Side-chain swaps in an antibody Fv against PqqD

The target is coenzyme PQQ synthesis protein D (PqqD) from Actinokineospora: MTLRLRPGVTIHESGDQAILLGTGRDAAYWRLNGTAKQMVTLLLDGRDVEAVVTATTALVAADAAVVRRDVENLVTALVDAKLAEDVG

The starting Fv, numbered sequentially along each chain, is: VH: QVQLVQSGAEVKKPGASVKVSCKASGYTFTNYFINWVRQATGQGLEWMGGMDPYFGVKGYAQKFQGRVTMTTNTAISTAYMELSSLRSEDTAVYYCVRSPNPTYDTPFPSYLDPWGQGTLVTVSS VL: QSVLTQPPSASGTPGQRVTISCSGSSSDSGIKYASWYQQLPGTAPKLLIYSNNKRPSGVPDRFSGSKSGTSASLAIGGLQSEDEADYYCAAYDNSSTIHPVFGGGTRLTVL

In silico complex, binder last:
Amino acid sequence: MTLRLRPGVTIHESGDQAILLGTGRDAAYWRLNGTAKQMVTLLLDGRDVEAVVTATTALVAADAAVVRRDVENLVTALVDAKLAEDVG
Amino acid sequence: QVQLVQSGAEVKKPGASVKVSCKASGYTFTNYFINWVRQATGQGLEWMGGMDPYFGVKGYAQKFQGRVTMTTNTAISTAYMELSSLRSEDTAVYYCVRSPNPTYDTPFPSYLDPWGQGTLVTVSS
Amino acid sequence: QSVLTQPPSASGTPGQRVTISCSGSSSDSGIKYASWYQQLPGTAPKLLIYSNNKRPSGVPDRFSGSKSGTSASLAIGGLQSEDEADYYCAAYDNSSTIHPVFGGGTRLTVL
Repeated sequence: MTLRLRPGVTIHESGDQAILLGTGRDAAYWRLNGTAKQMVTLLLDGRDVEAVVTATTALVAADAAVVRRDVENLVTALVDAKLAEDVG
Repeated sequence: QVQLVQSGAEVKKPGASVKVSCKASGYTFTNYFINWVRQATGQGLEWMGGMDPYFGVKGYAQKFQGRVTMTTNTAISTAYMELSSLRSEDTAVYYCVRSPNPTYDTPFPSYLDPWGQGTLVTVSS
Repeated sequence: QSVLTQPPSASGTPGQRVTISCSGSSSDSGIKYASWYQQLPGTAPKLLIYSNNKRPSGVPDRFSGSKSGTSASLAIGGLQSEDEADYYCAAYDNSSTIHPVFGGGTRLTVL
């Protein structure tokens, strides 16, 4: 799986916060908190889901199964909102 | 005691501009989206636009694009809406209203709350 | 553009149950997380219902909301004279996370 932002979608960061911003008539807009920001950043850098799970569990000391579900839900949400696409 | 308090009523001539303020208290201003909604007498509610005070990201309704400017001063927890080239059709009560920021797990805000008390803007010659 | 359609008026007598509908427009519109607002004459709108069916603190339990498909509904049980007001639904369609859409409003008369 290889995740990429759809054309015209940008990510903006400040501190441990970020936003995803789409373009068009009704531009989509999401706040990304610290954990979601990190997951998105790693996915967009080309890391697969398991690499993201490993990095996140090391950082937040959380159960890997819970983190995997969160990463998969985040990917599904980004694709469903037409902010990102799976090009692999 | 989450509240939004708006500036007072204004009377303007056609072609002028108006700037309405909205001071927030009782919550962290930069954690929520701030919206502007207007209502002409006897009419429904019309969303004009809104912004994220932390990132400064704005969205305007197409009808107002080019005439509206929304800004904030986060140091004093205050939002502003400026509407230019006023016409008689712009006579309305203007409300500021808070909403949650959309996130990946709650991508659609579920409420608009609280509302400011409203600011009557009358445009007459 | 999505449109939310409400009946322009509704009426009832004290003690009755009244419902107000809110329907999304045709093509790709769905109602996501409907909310309802009461506007008493001369006042700002007040949140009655959020997330389709939840009441904020201080709203009587005779106000209830529901959602089915592309439609939402506000029910007012035990109708009282002070319920005479304008009622608005709001929602977001699938294409925008920042642009709420309002219904045209329903004027409720208590006879």

All structures and binding effects here are computed, not measured.

The first mutant is heavy N31Y/T103M. Heavy Asn31 only grazes target Arg31, and heavy Thr103 brushes target Trp30 and Arg31. Applied to the starting design, our baseline, the pair yields a looser predicted binder. The mutant cannot be placed reliably on the target. Both new side chains are larger, so crowding is possible, but neither swap can be singled out.

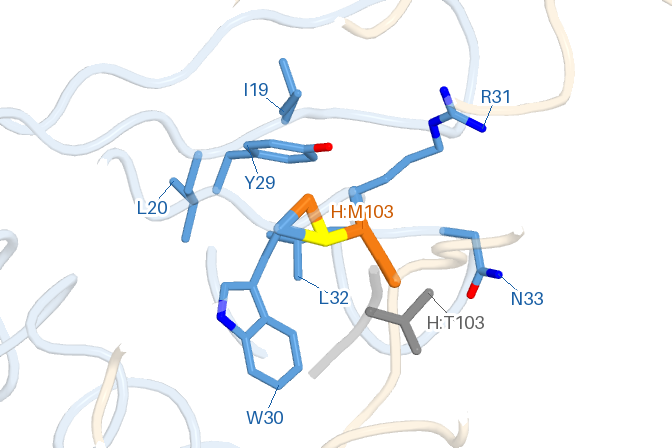
Heavy T103M near target Tyr29, Trp30 and Arg31, with the old side chain gray, the new one orange and target residues blue. Each close-up shows one of several predicted models, with close polar atoms joined by dashes; the text follows the consensus of the predictions, so the two can differ.

Next comes heavy D52K/T103I. Heavy Asp52 forms a salt bridge with target Arg31 and both hydrogen-bonds to and rests against target Tyr29, while heavy Thr103 is marginal. In predicted binding, this mutant is inferior to the baseline. No trustworthy pose emerges. Lysine would put a positive charge where the arginine had a negative partner, a plausible cause, although the isoleucine may contribute.

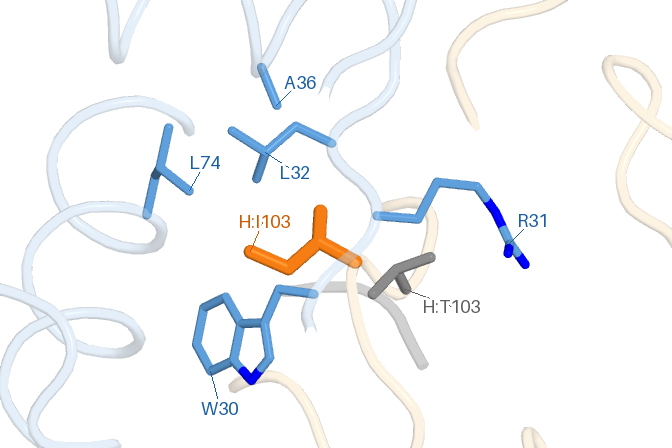
Heavy T103I with target Trp30, Arg31, Leu32, Ala36 and Leu74.

Heavy D52R/Y104H changes the same aspartate along with heavy Tyr104, which lies against target Trp30, Ala36 and Leu74. Modelled binding deteriorates, and the pose is uncertain. Arginine could repel target Arg31, and the smaller, more polar histidine would probably cover that hydrophobic patch less well.

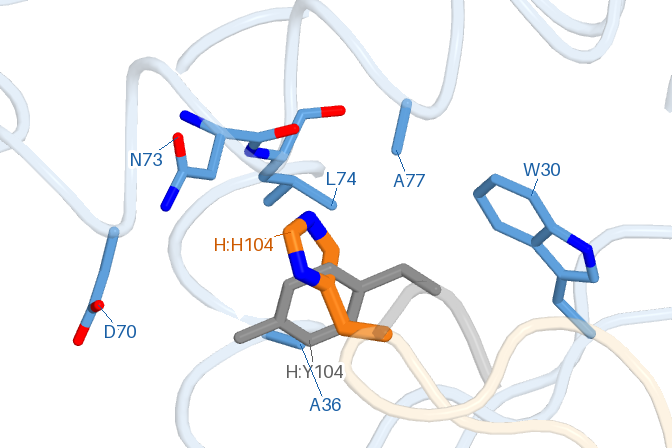
Heavy Y104H, laid onto the earlier design's pose, with target Trp30, Ala36, Asn73 and Leu74.

Heavy F55D/light S96N alters both chains. Heavy Phe55 nestles among target Ser14, Gln17, Ala18, Ile19 and Arg31, whereas light Ser96 just reaches target Asp26. The predicted direction for binding is downward. Without a dependable pose we can only infer why: aspartate lacks the ring's broad nonpolar face, and its charge is costly to bury beside an isoleucine.

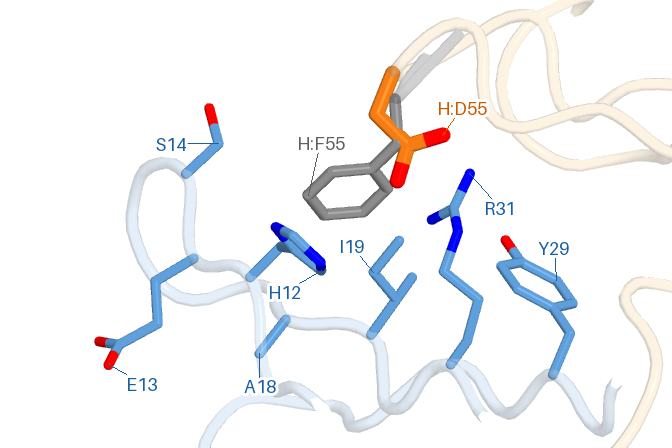
Heavy F55D, laid onto the earlier design's pose, with target Ser14, Ala18, Ile19 and Arg31.

Heavy D52W/P107W replaces the aspartate that links target Tyr29 and Arg31, and the proline that leans on target Trp30. For this mutant, we'd expect weaker binding than the baseline's. Its position on the target is unresolved. Two bulky rings may not fit, and, like lysine and arginine, tryptophan at heavy 52 cannot form the salt bridge.

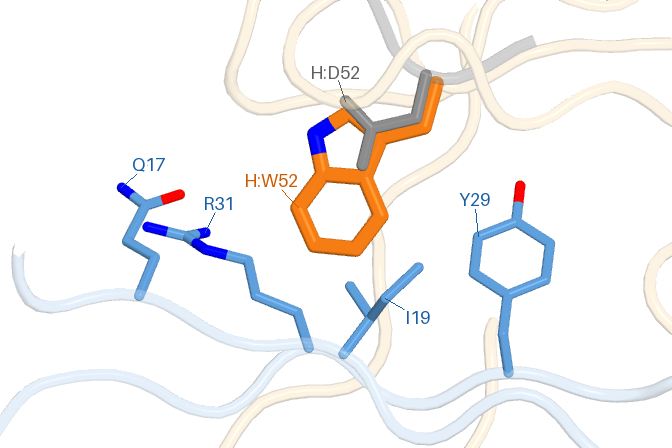
Heavy D52W with target Gln17, Ile19, Tyr29 and Arg31.

Heavy F55Y adds just a hydroxyl to the ring that sits against target Ser14, Ile19 and their neighbors. This swap yields a looser binder in the prediction. There is no reliable pose to inspect, but the loss belongs to this one change. Perhaps the site has neither room nor a hydrogen-bonding partner for the extra oxygen.

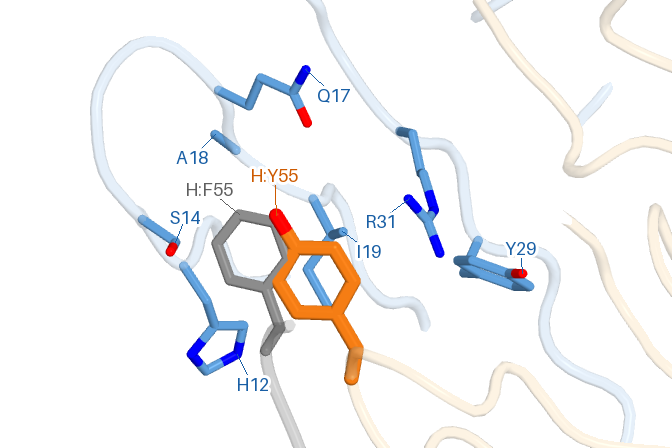
Heavy F55Y with target His12, Ser14, Gln17, Ile19 and Arg31.

Light T97N changes a CDR-L3 threonine that hydrogen-bonds to the backbone of target Tyr29. It is predicted to make the binder superior to the baseline. Light Asn97 keeps that bond and adds packing against target Ala27 and Tyr29. Elsewhere, heavy Phe55 reaches target Glu13 and heavy Asn101 meets target Tyr29. The amide extends farther than threonine's hydroxyl, which may let it hold the backbone while the surfaces settle together. This mutant becomes the baseline.

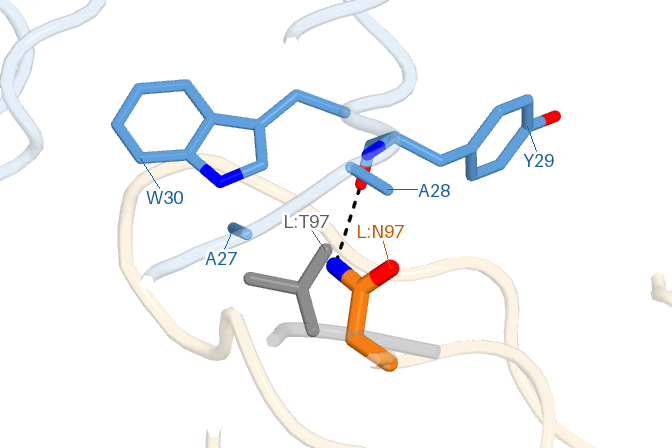
Light T97N with target Ala27, Ala28, Tyr29 and Trp30.

Heavy F55D/T103P removes the phenyl ring, now touching target Glu13 as well as its earlier partners, and the threonine that skims target Trp30 and Arg31. Predicted binding deteriorates sharply, and no convincing pose is found. Aspartate again gives up the ring's packing, and proline may also distort CDR-H3 right beside heavy Pro102, whose backbone binds the target.

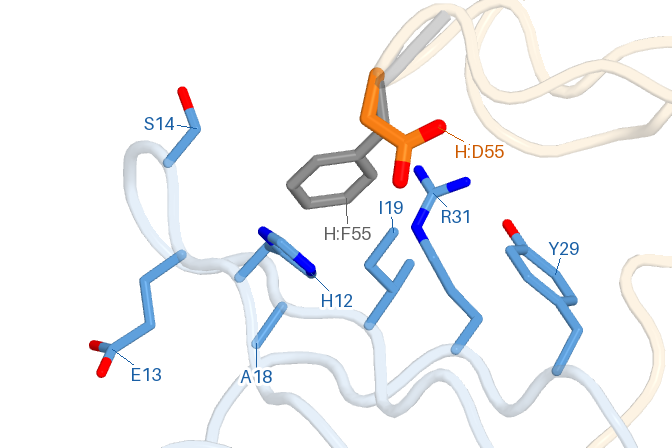
Heavy F55D, laid onto the earlier design's pose, with target Glu13, Ser14, Ile19 and Arg31.

Heavy F55M/light N97H changes that same ring and the asparagine holding the backbone of target Tyr29. The computed direction is steeply downward. The complex is too uncertain to show new contacts. Methionine is hydrophobic but is not flat or rigid, and histidine may misplace the hydrogen bond, so both contact sites could be suffering.

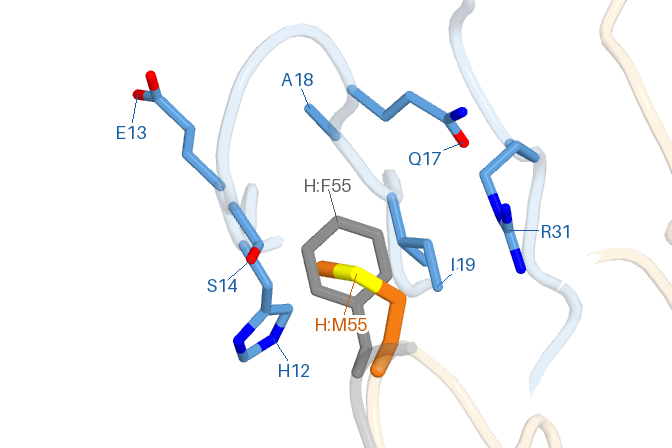
Heavy F55M with target Glu13, Ser14, Gln17, Ile19 and Arg31.

In heavy P102S/light N94R, the original proline packs against target Tyr29 and makes a backbone-to-backbone hydrogen bond with target Arg31. Light Asn94 only skirts target Arg25 and Asp26. We'd expect this mutant to bind more weakly than the baseline. Heavy Ser102 merely grazes target Tyr29, Trp30 and Arg31, and light Arg94 finds no lasting partner. Heavy Phe55 loses target Glu13, and heavy Asn101 and light Asn97 stop packing against target Tyr29. Proline's rigidity probably held the loop in position for its backbone bond, though the arginine's share is unknown.

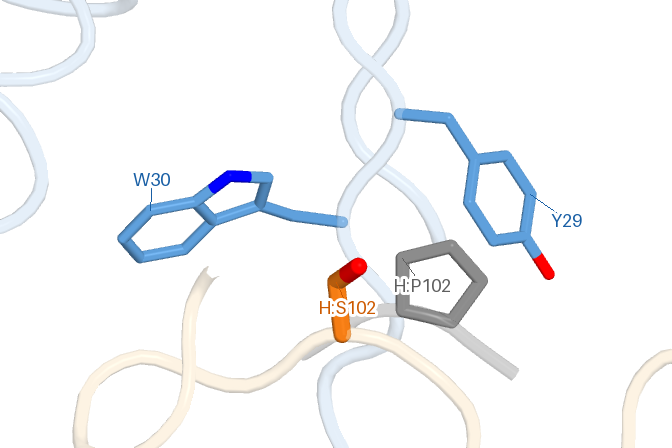
Heavy P102S with target Tyr29 and Trp30.

Heavy Y104W/F108Y changes two aromatics in CDR-H3. In this baseline, heavy Tyr104 lies against target Trp30, Leu74 and Ala77, while heavy Phe108 has no persistent target contact. The pair yields a tighter predicted binder. Heavy Trp104 keeps target Trp30 and Leu74 and trades Ala77 for Asn73. Heavy Tyr108 stays clear of the target, and light Asn97 loses its packing against target Tyr29. The larger indole plausibly covers the hydrophobic patch better, but an indirect effect of the new tyrosine cannot be excluded. Both swaps join the baseline.

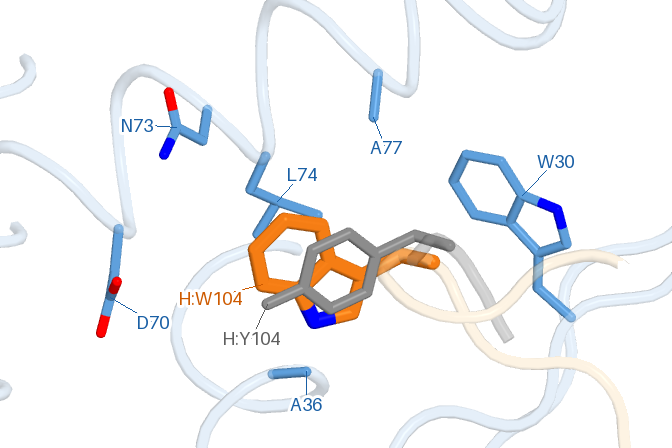
Heavy Y104W with target Trp30, Asn73, Leu74 and Ala77.

The next mutant is heavy N101V/light A34V. Heavy Asn101 rests on target Arg31, and light Ala34 makes no regular contact with the target. Modelled binding improves over the baseline. Heavy Val101 still rests on the arginine and light Val34 remains out of contact, so the contacts do not explain the gain. Valine might suit the arginine's hydrocarbon stem, or either swap might steady the loops. Both are carried forward.

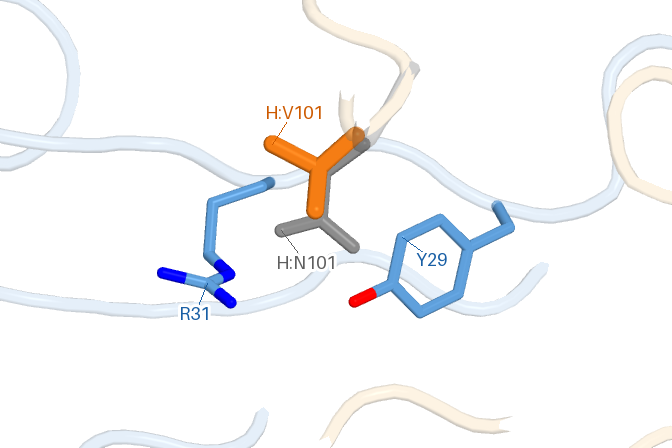
Heavy N101V with target Tyr29 and Arg31.

Heavy N31D puts a negative charge on the CDR-H1 position that grazes target Arg31. The predicted direction is neither up nor down. Heavy Asp31 touches the arginine just as lightly and forms no salt bridge. An opposite charge nearby apparently achieves little without the right geometry, and the baseline stays as it is.

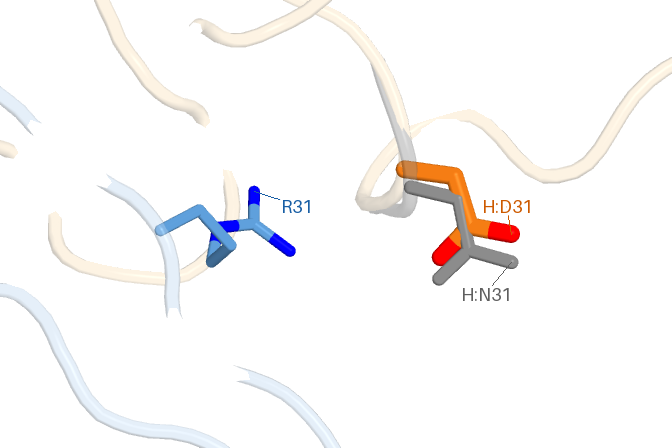
Heavy N31D with target Arg31.

Heavy Y54R/F55S replaces neighboring rings in CDR-H2. Heavy Tyr54 now hydrogen-bonds to the backbone of target Ser14 and packs against target Ser14 and Gln17, while heavy Phe55 spans the surface from target Glu13 to Ile19 and Arg31. We'd expect weaker binding here than the baseline's. Heavy Arg54 lies against target Ser14 and Arg31 without the hydrogen bond, and heavy Ser55 retains only target Ile19. Heavy Val101 picks up target Tyr29, but this presumably cannot offset the lost ring surfaces and the meeting of two positive charges.

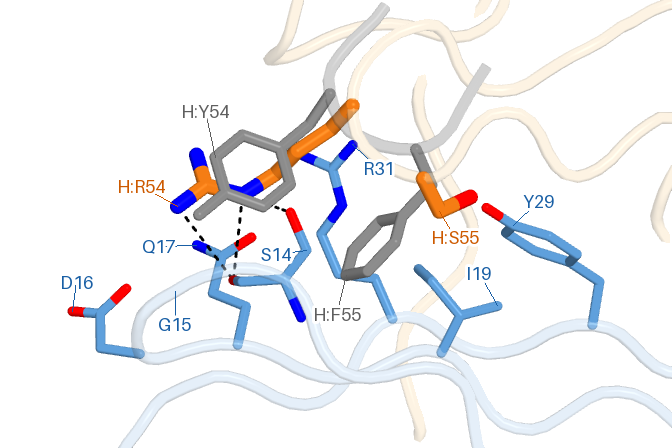
Heavy Y54R/F55S with target Ser14, Gln17, Ile19 and Arg31.

Heavy Y54E/P109D changes the tyrosine at target Ser14 and Gln17, plus a CDR-H3 proline with no stable target contact. It yields a much looser predicted binder. Heavy Glu54 still touches and hydrogen-bonds to target Ser14, but the bond to its backbone and the Gln17 contact are gone. Heavy Asp109 stays off the target, and heavy Phe55 gains target His12. These modest changes hardly explain so large a drop; losing the proline may also unsettle CDR-H3.

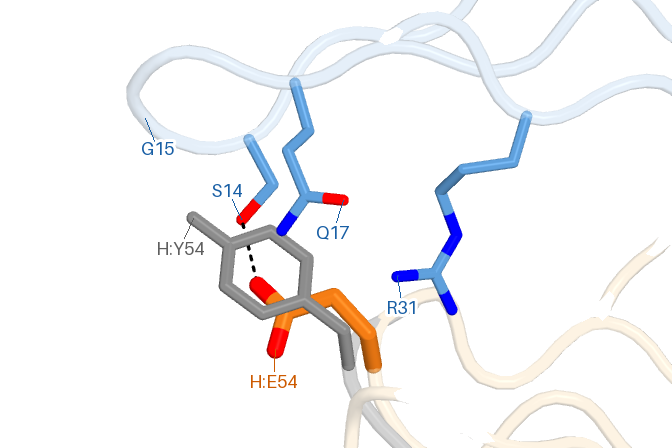
Heavy Y54E with target Ser14, Gly15, Gln17 and Arg31.

The best design overall carries heavy N101V/Y104W/F108Y and light A34V/T97N. It is predicted to bind far better than the starting Fv, with moderate confidence in the modelled interface. Its sequence is: VH: QVQLVQSGAEVKKPGASVKVSCKASGYTFTNYFINWVRQATGQGLEWMGGMDPYFGVKGYAQKFQGRVTMTTNTAISTAYMELSSLRSEDTAVYYCVRSPVPTWDTPYPSYLDPWGQGTLVTVSS VL: QSVLTQPPSASGTPGQRVTISCSGSSSDSGIKYVSWYQQLPGTAPKLLIYSNNKRPSGVPDRFSGSKSGTSASLAIGGLQSEDEADYYCAAYDNSSNIHPVFGGGTRLTVL

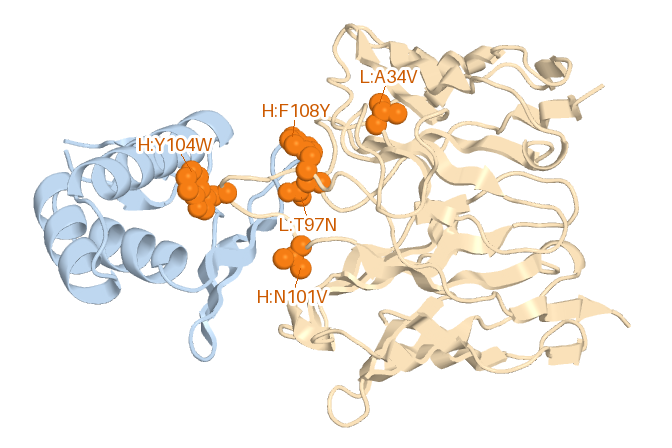
The whole final complex, with the target pale blue, the binder pale orange and side chains that differ from the start as orange spheres.

The predictions favor a binder built around the target strand that carries Tyr29, Trp30 and Arg31. Heavy Asp52 supplies a short acid that engages both Tyr29 and Arg31, and heavy Pro102 and Thr30 add backbone hydrogen bonds with Arg31. Light Asn97 supplies an amide for the backbone of Tyr29, while heavy Val57 and light Ile98 give that tyrosine nonpolar neighbors.

On the flanks, the predictions favor aromatic rings: phenylalanine at heavy 55 over target Ile19, tyrosine at heavy 54 by target Ser14, and tryptophan at heavy 104 against target Trp30 and Leu74. That tryptophan arrived together with heavy Tyr108, and heavy Val101 together with light Val34, so each pair is best kept intact.

The clearest thing to avoid is replacing heavy Phe55, where even tyrosine lowers predicted binding. Paired swaps also argue, less directly, against positive or bulky residues at heavy 52, charges at heavy 54, histidine at heavy 104 or light 97, changes to heavy Thr103, and removing the prolines of CDR-H3.